Engineer: The target is a prolyl-tRNA synthetase from Bacillota, possibly just one domain: MELIRELLDRSGYEYEWIRHERPIRSAREGADYFGIDAGQTAPTLILSTDQGYVALTVAGDRGPIDFAELAERLESSSVCLAPPKEVKRATGFEAGSVPMIGHSLPAVVDRRLLHYSAVYGGTGDPLATLKIDPRALLSLNEVLLVID

The starting design is an antibody Fv: VH: EVQLQESGPSLVKPSQTLSLTCSVTGDSRMPRRQSWIRKFPGNKLEYMGYIHTRRFRKYHPSLKSRISITRDTSKNQHYLQLSSVTTEDTATYYCANLPVMYWGEGTLVTVSA VL: DIVLTQSPATLSVTPGDSVSLSCRASQSVGIVLHWYQQKSHESPRLLIKYDNELASGIPSRFSGSGSGTDFTLSINSVETEDFGMYFCQQYVDMLRTFGGGTKLEIK

Folding the sequences together gives this model.
């Protein structure tokens, strides 16, 4: 958590580190808490591919993920959601709390997030939310591709 | 600040393998995407491919059978190998870093008998 | 592959003119499009990232606009140091692609 804040401080991006007393467990719960569109929430999921783990940051109102299409675009024989135990092992963070910046994995970013001037996503701490310009997701992560 | 420097031969004969090294200095913050780009006579740019620190690779389809991009993180270097070159491979070769904001100085490679 | 088509191929202008360079994508790239300048005997230099964000140290006479498939680089009052090649690049797909370039030259 401190390493992520150091990265953000050096990045030149303005951001808010928003503490809350209860974990936020869904896009809808986060949207209600912050008074925002669910699409402005930015959960980060961990994918298992034939070349390793990939972080996928999506708009919170995105429908089901098309894993077959992702496999094709990633040129992987298969893509699936990593189980929570693998997420912890691969990232050191709990599923549902994966930071949208600072996870050190190859990244896929949902283009819908770029519609907003700010997005709200994970920090690695279930009691803290990061609010930041979504362009930071492109600049501060190792982005493989952007999806529609 | 990231600095990138290409090194390798400036002249290669047809059918040989072109081998170039990119040395990365300055910012020790890795992992950064390590890319190779070339500029042909006539000012056309081609994104040849890249390697990511987690072993993800992507190569231009026209080069897929001839290209290899590899990396030695202990030396902060990455390498381009292009086999079976022809005169069509004559170009200025650049290494670049993510998000393609830092370019090396470029090295002209001529493929000639 | 996402194909980027730049027009015109060559643009001849007098210093002080204002110009617009076009980049058209074969499919939507949203705002994930960069513009580079390359002067003779130099490496490319990033001008504009993500459609309209000026890179550090770039003069305000440069601006970008557009979205989706149609993008424009504008230079307000061209200066003598602005002559050279201009390229657009998409960053949406794993295989990044460049446009064919526009040469800005003195009339």
């Amino acid at each position: 958590m401190e390493l992520i804040r150091e990265l953000l401080d050096r990045s030149g991006y303005e951001y808010e580190w928003i503490r809350h007393e209860r974990p936020i467990r869904s896009a809808r719960e986060g949207a209600d808490y912050f008074g925002i569109d669910a699409g402005q929430t930015a959960p980060t999921l961990i994918l298992s591919t034939d070349q390793g783990y990939v972080a996928l940051t999506v708009a919170g109102d995105r429908g089901p993920i098309d894993f077959a299409e992702l496999a094709e675009r990633l040129e992987s024989s298969s893509v699936c959601l990593a189980p929570p135990k693998e997420v912890k092992r691969a990232t050191g963070f709990e599923a549902g709390s994966v930071p949208m910046i600072g996870h050190s994995l190859p990244a896929v970013v949902d283009r819908r997030l770029l519609h907003y001037s700010a997005v709200y996503g994970g920090t690695g701490d279930p009691l803290a939310t990061l609010k930041i310009d979504p362009r930071a997701l492109l600049s501060l992560n190792e982005v493989l591709l952007v999806i529609d | 600040e990231v600095q990138l420097q290409e090194s390798g031969p400036s002249l290669v004969k047809p059918s040989q393998t072109l081998s170039l090294t990119c040395s990365v200095t300055g910012d020790s913050r890795m992992p950064r995407r390590q890319s190779w780009i070339r500029k042909f006579p006539g000012n056309k740019l081609e994104y040849m491919g890249y390697i990511h620190t987690r072993r993800f690779r992507k190569y231009h389809p026209s080069l897929k059978s001839r290209i290899s991009i590899t990396r030695d993180t202990s030396k902060n270097q990455h390498y381009l190998q292009l086999s079976s070159v022809t005169t069509e491979d004559t170009a200025t070769y650049y290494c670049a870093n993510l998000p393609v904001m830092y370019w090396g100085e470029g090295t002209l490679v001529t493929v000639s008998a | 592959d996402i194909v980027l088509t730049q027009s015109p191929a060559t643009l001849s202008v007098t210093p002080g003119d204002s110009v617009s360079l076009s980049c058209r994508a074969s499919q939507s790239v949203g705002i994930v499009l960069h513009w580079y300048q390359q002067k003779s005997h130099e490496s490319p230099r990033l001008l504009i990232k993500y459609d309209n964000e000026l890179a550090s140290g770039i003069p305000s006479r440069f601006s970008g606009s557009g979205s989706g498939t149609d993008f424009t680089l504008s230079i307000n009052s061209v200066e003598t140091e602005d002559f050279g090649m201009y390229f657009c690049q998409q960053y949406v797909d794993m295989l990044r692609t460049f446009g064919g370039g526009t040469k800005l030259e003195i009339k």

How does it sit?

Analyst: Numbering sequentially along each chain, heavy-chain Phe56 rests on a largely nonpolar patch formed by the target's Gln51, Val54, Pro106 and Leu144. Light-chain Met94 lies against target Leu74, Leu144 and Leu145, while heavy-chain Arg33 and light-chain Arg96 hydrogen-bond to the target's backbone around Val143. Light-chain Asp93 and Glu53 form salt bridges with target Arg73 and Arg135, respectively. All structures and binding effects here are computed and would need experiments to confirm them.

Engineer: What happens with heavy-chain R54A+L98S and light-chain V32L+Y50R?

Analyst: Predicted affinity falls sharply, and no reliable pose emerges. Heavy-chain Arg54 and Leu98 originally touch target Pro106 and Glu142, and light-chain Tyr50 lies against target Arg135 and Leu138. An arginine replacing that ring might repel Arg135, but four simultaneous changes leave the cause open.

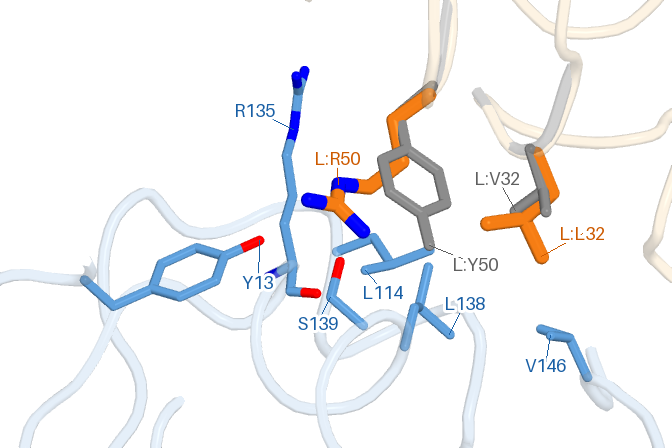
Light-chain Y50R+V32L overlaid on the earlier pose near target Leu114, Arg135 and Leu138, with old side chains gray, new ones orange and target residues blue. Here and below, any dashes link polar atoms that lie close in one sampled model; a bond that most other predictions lack is treated as absent in the text.

Engineer: And heavy-chain F56R alone?

Analyst: It is predicted to bind far worse, with no dependable placement. The phenylalanine covers target Val54, Pro106 and Leu144, and a flexible, charged side chain is probably a poor substitute on that greasy surface.

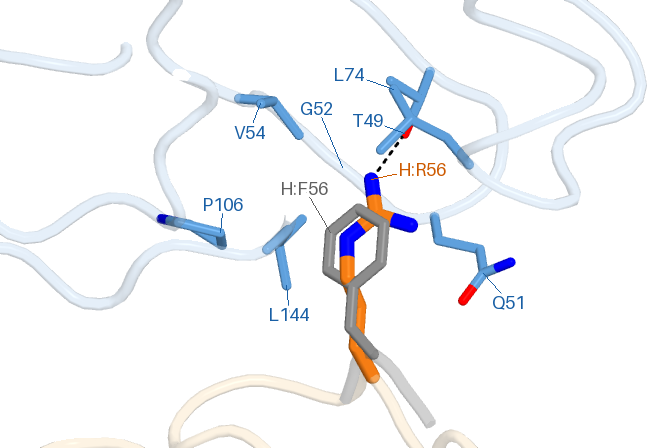
Heavy-chain F56R beside target Val54, Pro106 and Leu144.

Engineer: What about reversing a charge with heavy-chain R54E?

Analyst: Predicted affinity is about the same. Glutamate leans on target Pro106 just as arginine does, suggesting that charge matters little here. Contacts elsewhere shift both ways, and the starting sequence remains the working design.

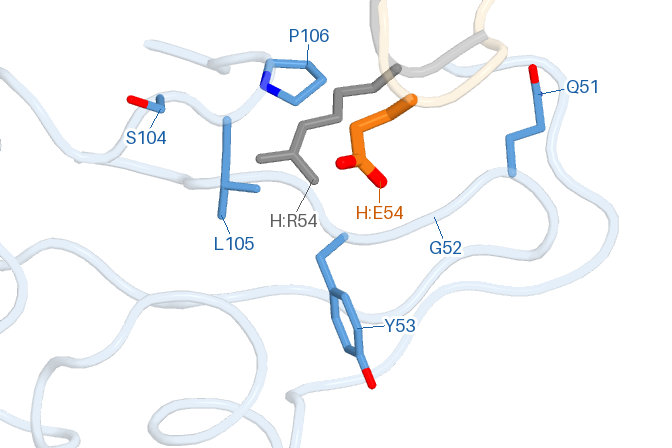
Heavy-chain R54E near target Ser104, Leu105 and Pro106.

Engineer: How does heavy-chain R54K+F56D with light-chain V32L+N52S fare?

Analyst: The candidate is far inferior by the score and has no trustworthy pose. It puts a charge in place of heavy-chain Phe56 and replaces light-chain Asn52, which hydrogen-bonds to target Arg135. I suspect the missing ring, though nothing here isolates it.

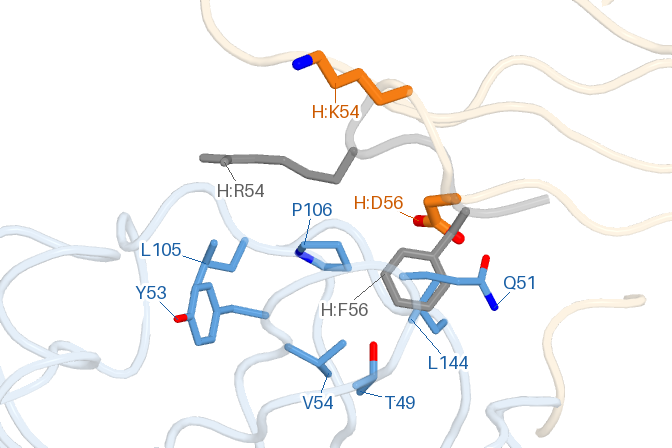
Heavy-chain F56D+R54K overlaid on the earlier pose by target Val54, Pro106 and Leu144.

Engineer: What does light-chain D93Y do?

Analyst: It is predicted to weaken binding greatly. Aspartate pairs with target Arg73, and neutral tyrosine cannot supply that salt bridge. The new pose is too uncertain to interpret.

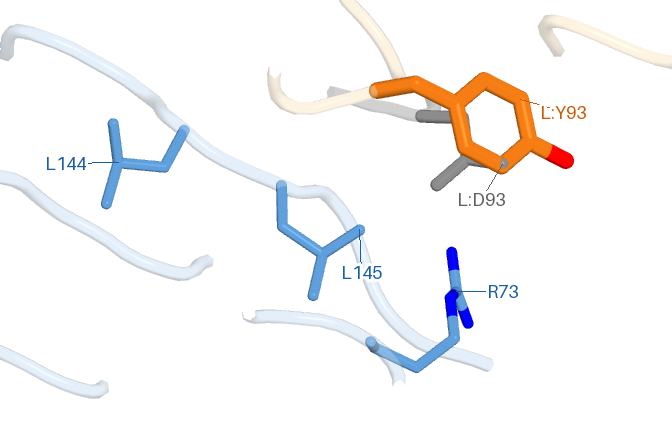
Light-chain D93Y near target Arg73, Leu144 and Leu145.

Engineer: Suppose we combine heavy-chain R32D+R33S+F56R with light-chain M94I.

Analyst: Predicted affinity drops steeply, leaving no credible pose. F56R does that alone, so the others are hard to judge. They include replacing heavy-chain Arg33, which bonds to target Val143's backbone, and light-chain Met94, which nestles among target leucines.

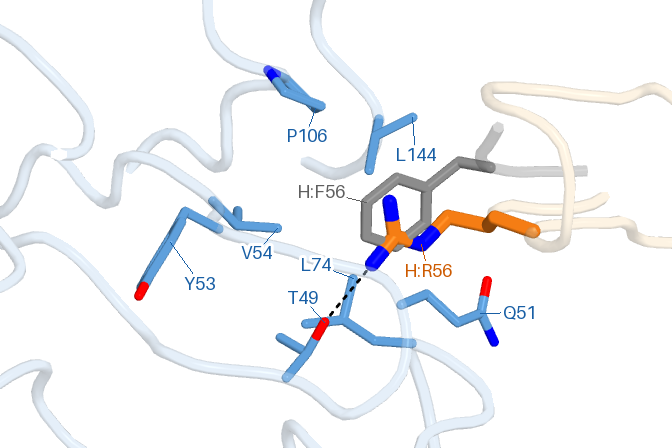
Heavy-chain F56R by target Thr49, Val54, Pro106 and Leu144.

Engineer: And a smaller side chain than tyrosine, with light-chain D93V?

Analyst: This too is predicted to bind far worse, without a settled pose. Since both small and large replacements suffer, bulk is an unlikely explanation. The site beside target Arg73 seems to prefer aspartate's charge or polarity.

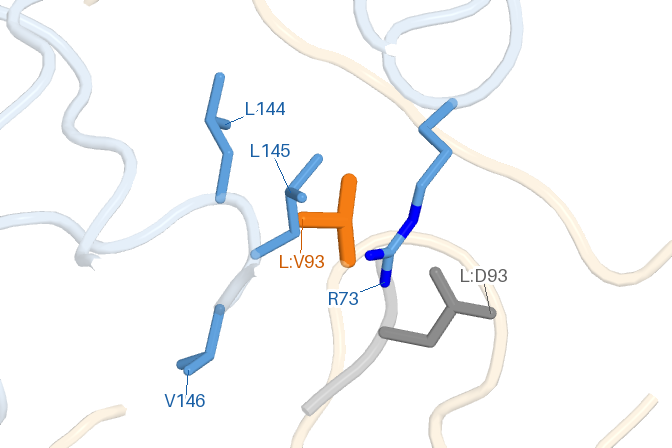
Light-chain D93V overlaid on the earlier pose near target Arg73 and Leu145.

Engineer: What about its neighbor, light-chain V92Y?

Analyst: That is predicted to strengthen binding greatly. Valine sits against target Val146 and shares a backbone hydrogen bond with it. Tyrosine instead lies against target Arg73 and hydrogen-bonds to both Arg73 and Asp148. Its longer reach and polar tip plausibly explain the gain, even though light-chain Asp93 loses its salt bridge in this model. This becomes the working design.

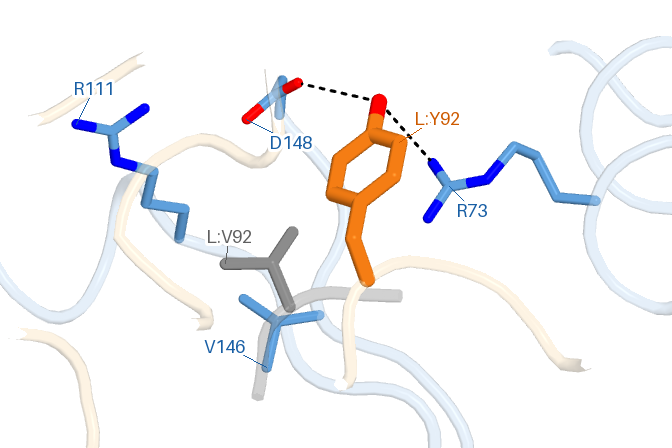
Light-chain V92Y among target Arg73, Val146 and Asp148.

Engineer: On that background, what comes of heavy-chain R55H with light-chain I31Y+Y50S+R96F?

Analyst: The candidate is much inferior by the score, and its placement is unresolved. Heavy-chain Arg55 has no lasting contact, but light-chain Ile31 and Tyr50 cover target Leu114 and Leu138. Light-chain Arg96 donates a hydrogen bond to target Leu144's backbone, which a phenylalanine side chain cannot do. Any of these disruptions could contribute.

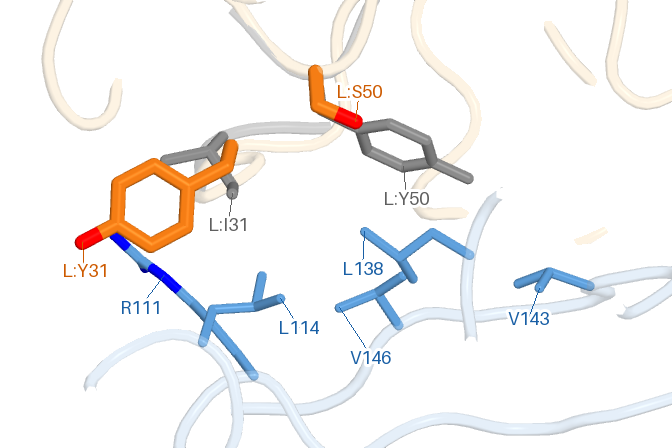
Light-chain Y50S+I31Y overlaid on the earlier pose near target Leu114 and Leu138.

Engineer: How about heavy-chain F56Y?

Analyst: Predicted affinity falls. Tyrosine touches the same target residues, Gln51, Val54, Pro106 and Leu144, so the contacts don't explain it. Perhaps its hydroxyl gives up water without finding a partner, consistent with this patch disfavoring arginine too.

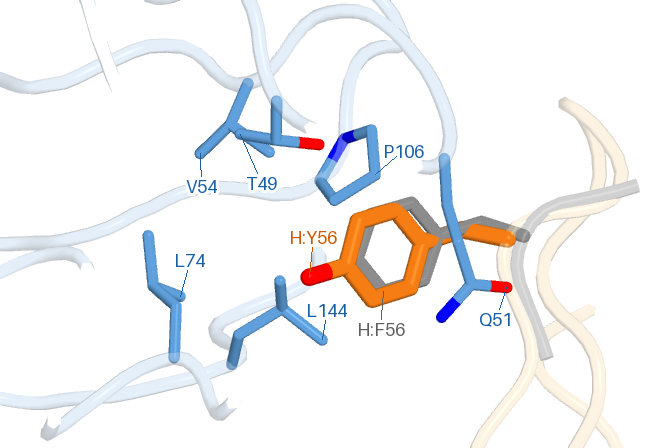
Heavy-chain F56Y against target Gln51, Val54, Pro106 and Leu144.

Engineer: And heavy-chain R57I, next door?

Analyst: Predicted binding is essentially unchanged. Both residues hydrogen-bond to target Gln51 through their backbone, which presumably makes the side chain unimportant. The change is not kept.

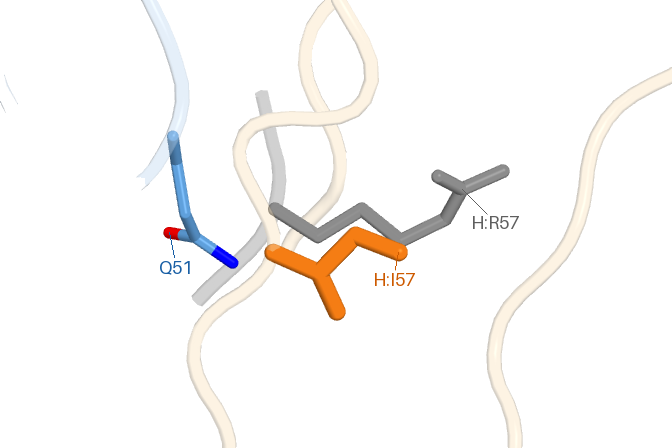
Heavy-chain R57I beside target Gln51.

Engineer: What does heavy-chain T53R bring?

Analyst: It is about level by the score. Threonine makes no persistent contact, and arginine only grazes target Ser104, apparently too little to matter. The working design still carries only light-chain V92Y.

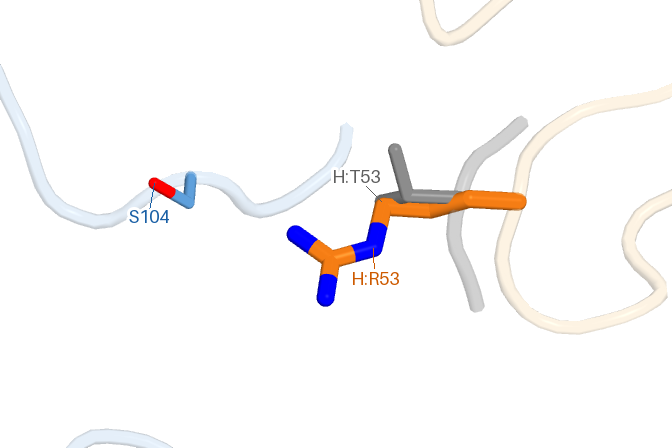
Heavy-chain T53R near target Ser104.

Engineer: Consider heavy-chain K58L with light-chain E53W+Y92W+R96Y.

Analyst: It is predicted to bind much worse, and no convincing pose remains. All four original residues make polar contacts: heavy-chain Lys58 with the backbone of target Leu74 and Glu75, and light-chain Glu53, Tyr92 and Arg96 with target Arg135, Asp148 and Leu144, respectively. More hydrophobic replacements probably cannot reproduce that network, but their individual costs are unknown.

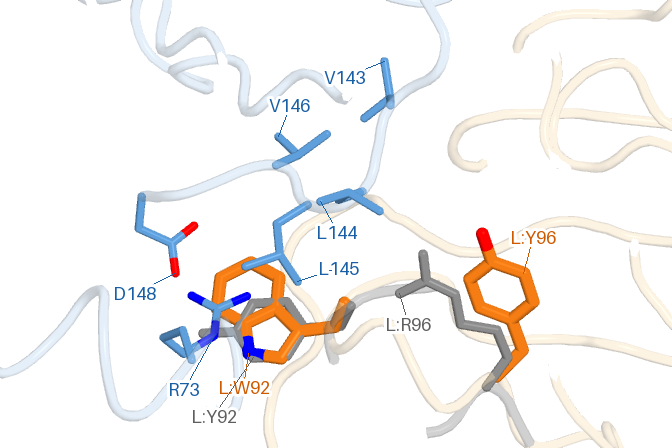
Light-chain Y92W+R96Y overlaid on the earlier pose near target Arg73, Leu144 and Asp148.

Engineer: What about heavy-chain R57G+L98A with light-chain Y50F+Y91F?

Analyst: Predicted affinity rises. Light-chain Phe50 covers target Arg135 as well as Leu138, and neighboring light-chain Asp51 gains a salt bridge to Arg135. Heavy-chain Ala98 touches target Glu142, where leucine has no stable contact in the preceding design. Meanwhile, heavy-chain Gly57 and light-chain Phe91 lose hydrogen bonds to target Gln51 and Val143, respectively. This comparison cannot divide the credit, and all four changes enter the working design.

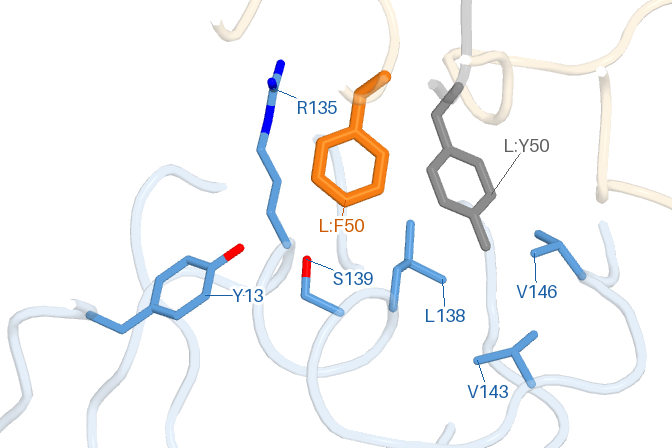
Light-chain Y50F beside target Arg135, Leu138 and Ser139.

Engineer: What if we reverse just one, with light-chain F50Y?

Analyst: The reversal is predicted to weaken binding markedly. Tyrosine keeps the contact with target Leu138 and makes a backbone hydrogen bond to Arg135, but its ring no longer rests on that arginine, and light-chain Asp51's salt bridge disappears. The hydroxyl may prevent a snug fit. This isolates Phe50 as important in this background, so it stays.

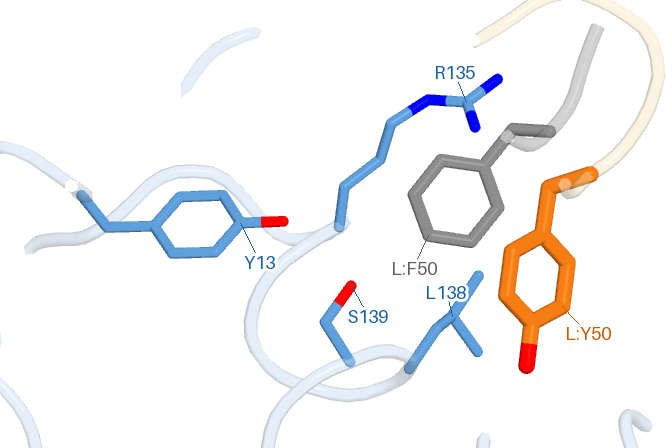
Light-chain F50Y near target Tyr13, Arg135 and Leu138.

Engineer: How does heavy-chain F56S+P99F with light-chain S28T+Y92L do?

Analyst: Predicted affinity falls a long way, with no reliable pose to inspect. Two rings go at once: heavy-chain Phe56 on the nonpolar patch, and light-chain Tyr92, which now touches target Val146 and bonds to Asp148. Serine is much smaller and leucine has no hydroxyl, so both are suspects, though the other changes may contribute.

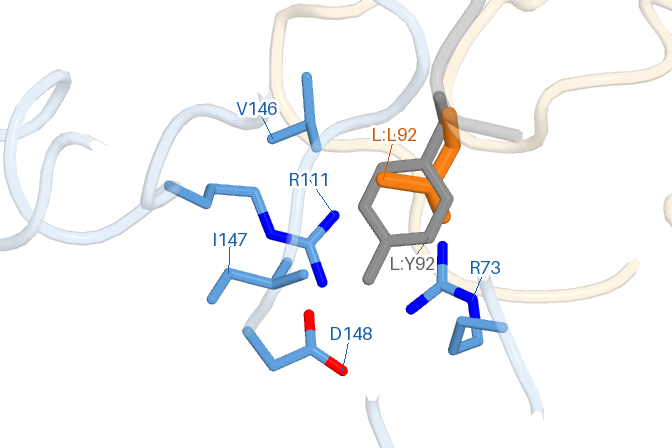
Light-chain Y92L near target Arg73, Val146 and Asp148.

Engineer: And light-chain G30D?

Analyst: It is predicted to bind better. Glycine scarcely reaches target Arg111, whereas aspartate forms a salt bridge with it and hydrogen-bonds to His115 on the same helix. That pairing likely outweighs the lost bond between light-chain Ser28 and Arg111. Heavy-chain Arg29 also gains a salt bridge to target Glu6. The change joins the working design.

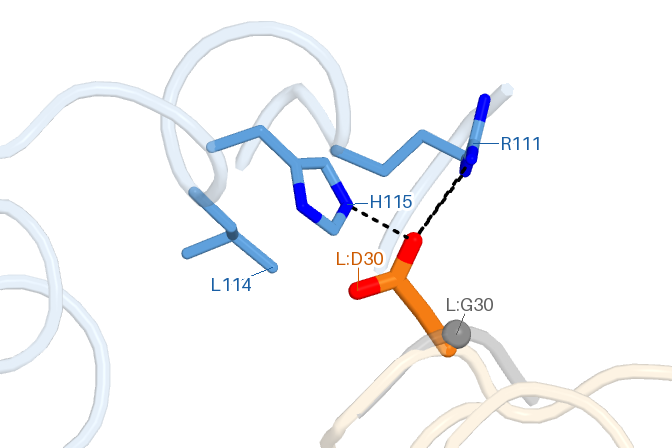
Light-chain G30D beside target Arg111, Leu114 and His115.

Engineer: Which design comes out best overall?

Analyst: That last candidate, carrying heavy-chain R57G+L98A and light-chain G30D+Y50F+Y91F+V92Y. It is predicted to bind far better than the start, with a confidently modelled interface. Its sequence is: VH: EVQLQESGPSLVKPSQTLSLTCSVTGDSRMPRRQSWIRKFPGNKLEYMGYIHTRRFGKYHPSLKSRISITRDTSKNQHYLQLSSVTTEDTATYYCANAPVMYWGEGTLVTVSA VL: DIVLTQSPATLSVTPGDSVSLSCRASQSVDIVLHWYQQKSHESPRLLIKFDNELASGIPSRFSGSGSGTDFTLSINSVETEDFGMYFCQQFYDMLRTFGGGTKLEIK

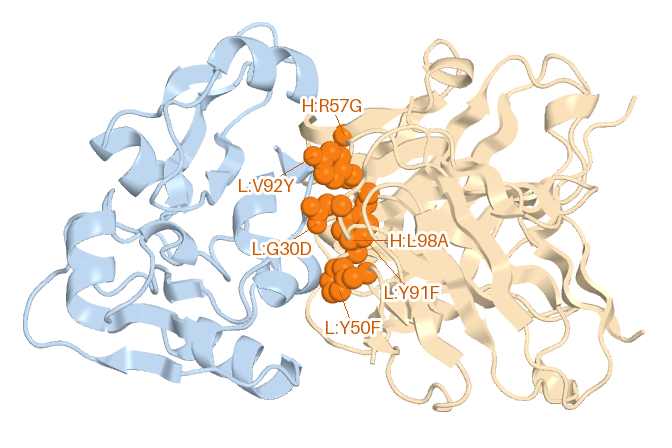
The whole final complex, with the target pale blue, the binder pale orange and side chains that differ from the start as orange spheres.

Engineer: So what does this target want from a binder?

Analyst: The predictions favor phenylalanine at two places: heavy-chain 56, over target Val54, Pro106 and Leu144, and light-chain 50, against target Arg135 and Leu138. Even an added hydroxyl is disfavored at both. Light-chain 92 differs, favoring a tyrosine whose polar tip can reach target Asp148.

They also favor acids facing the target's arginines, with light-chain Asp30 at Arg111 and Asp93 at Arg73. Light-chain Asp51 and Glu53 similarly meet Arg135, while light-chain Met94 covers target leucines, and heavy-chain Arg33 and light-chain Arg96 bond to the backbone around target Val143. None of those five is changed alone, so their importance is less certain.

Heavy-chain 53, 54 and 57 look tolerant, but their single changes bring no predicted gain. The predictions argue against putting a charge at heavy-chain 56, making light-chain 93 hydrophobic, or replacing several established contacts at once.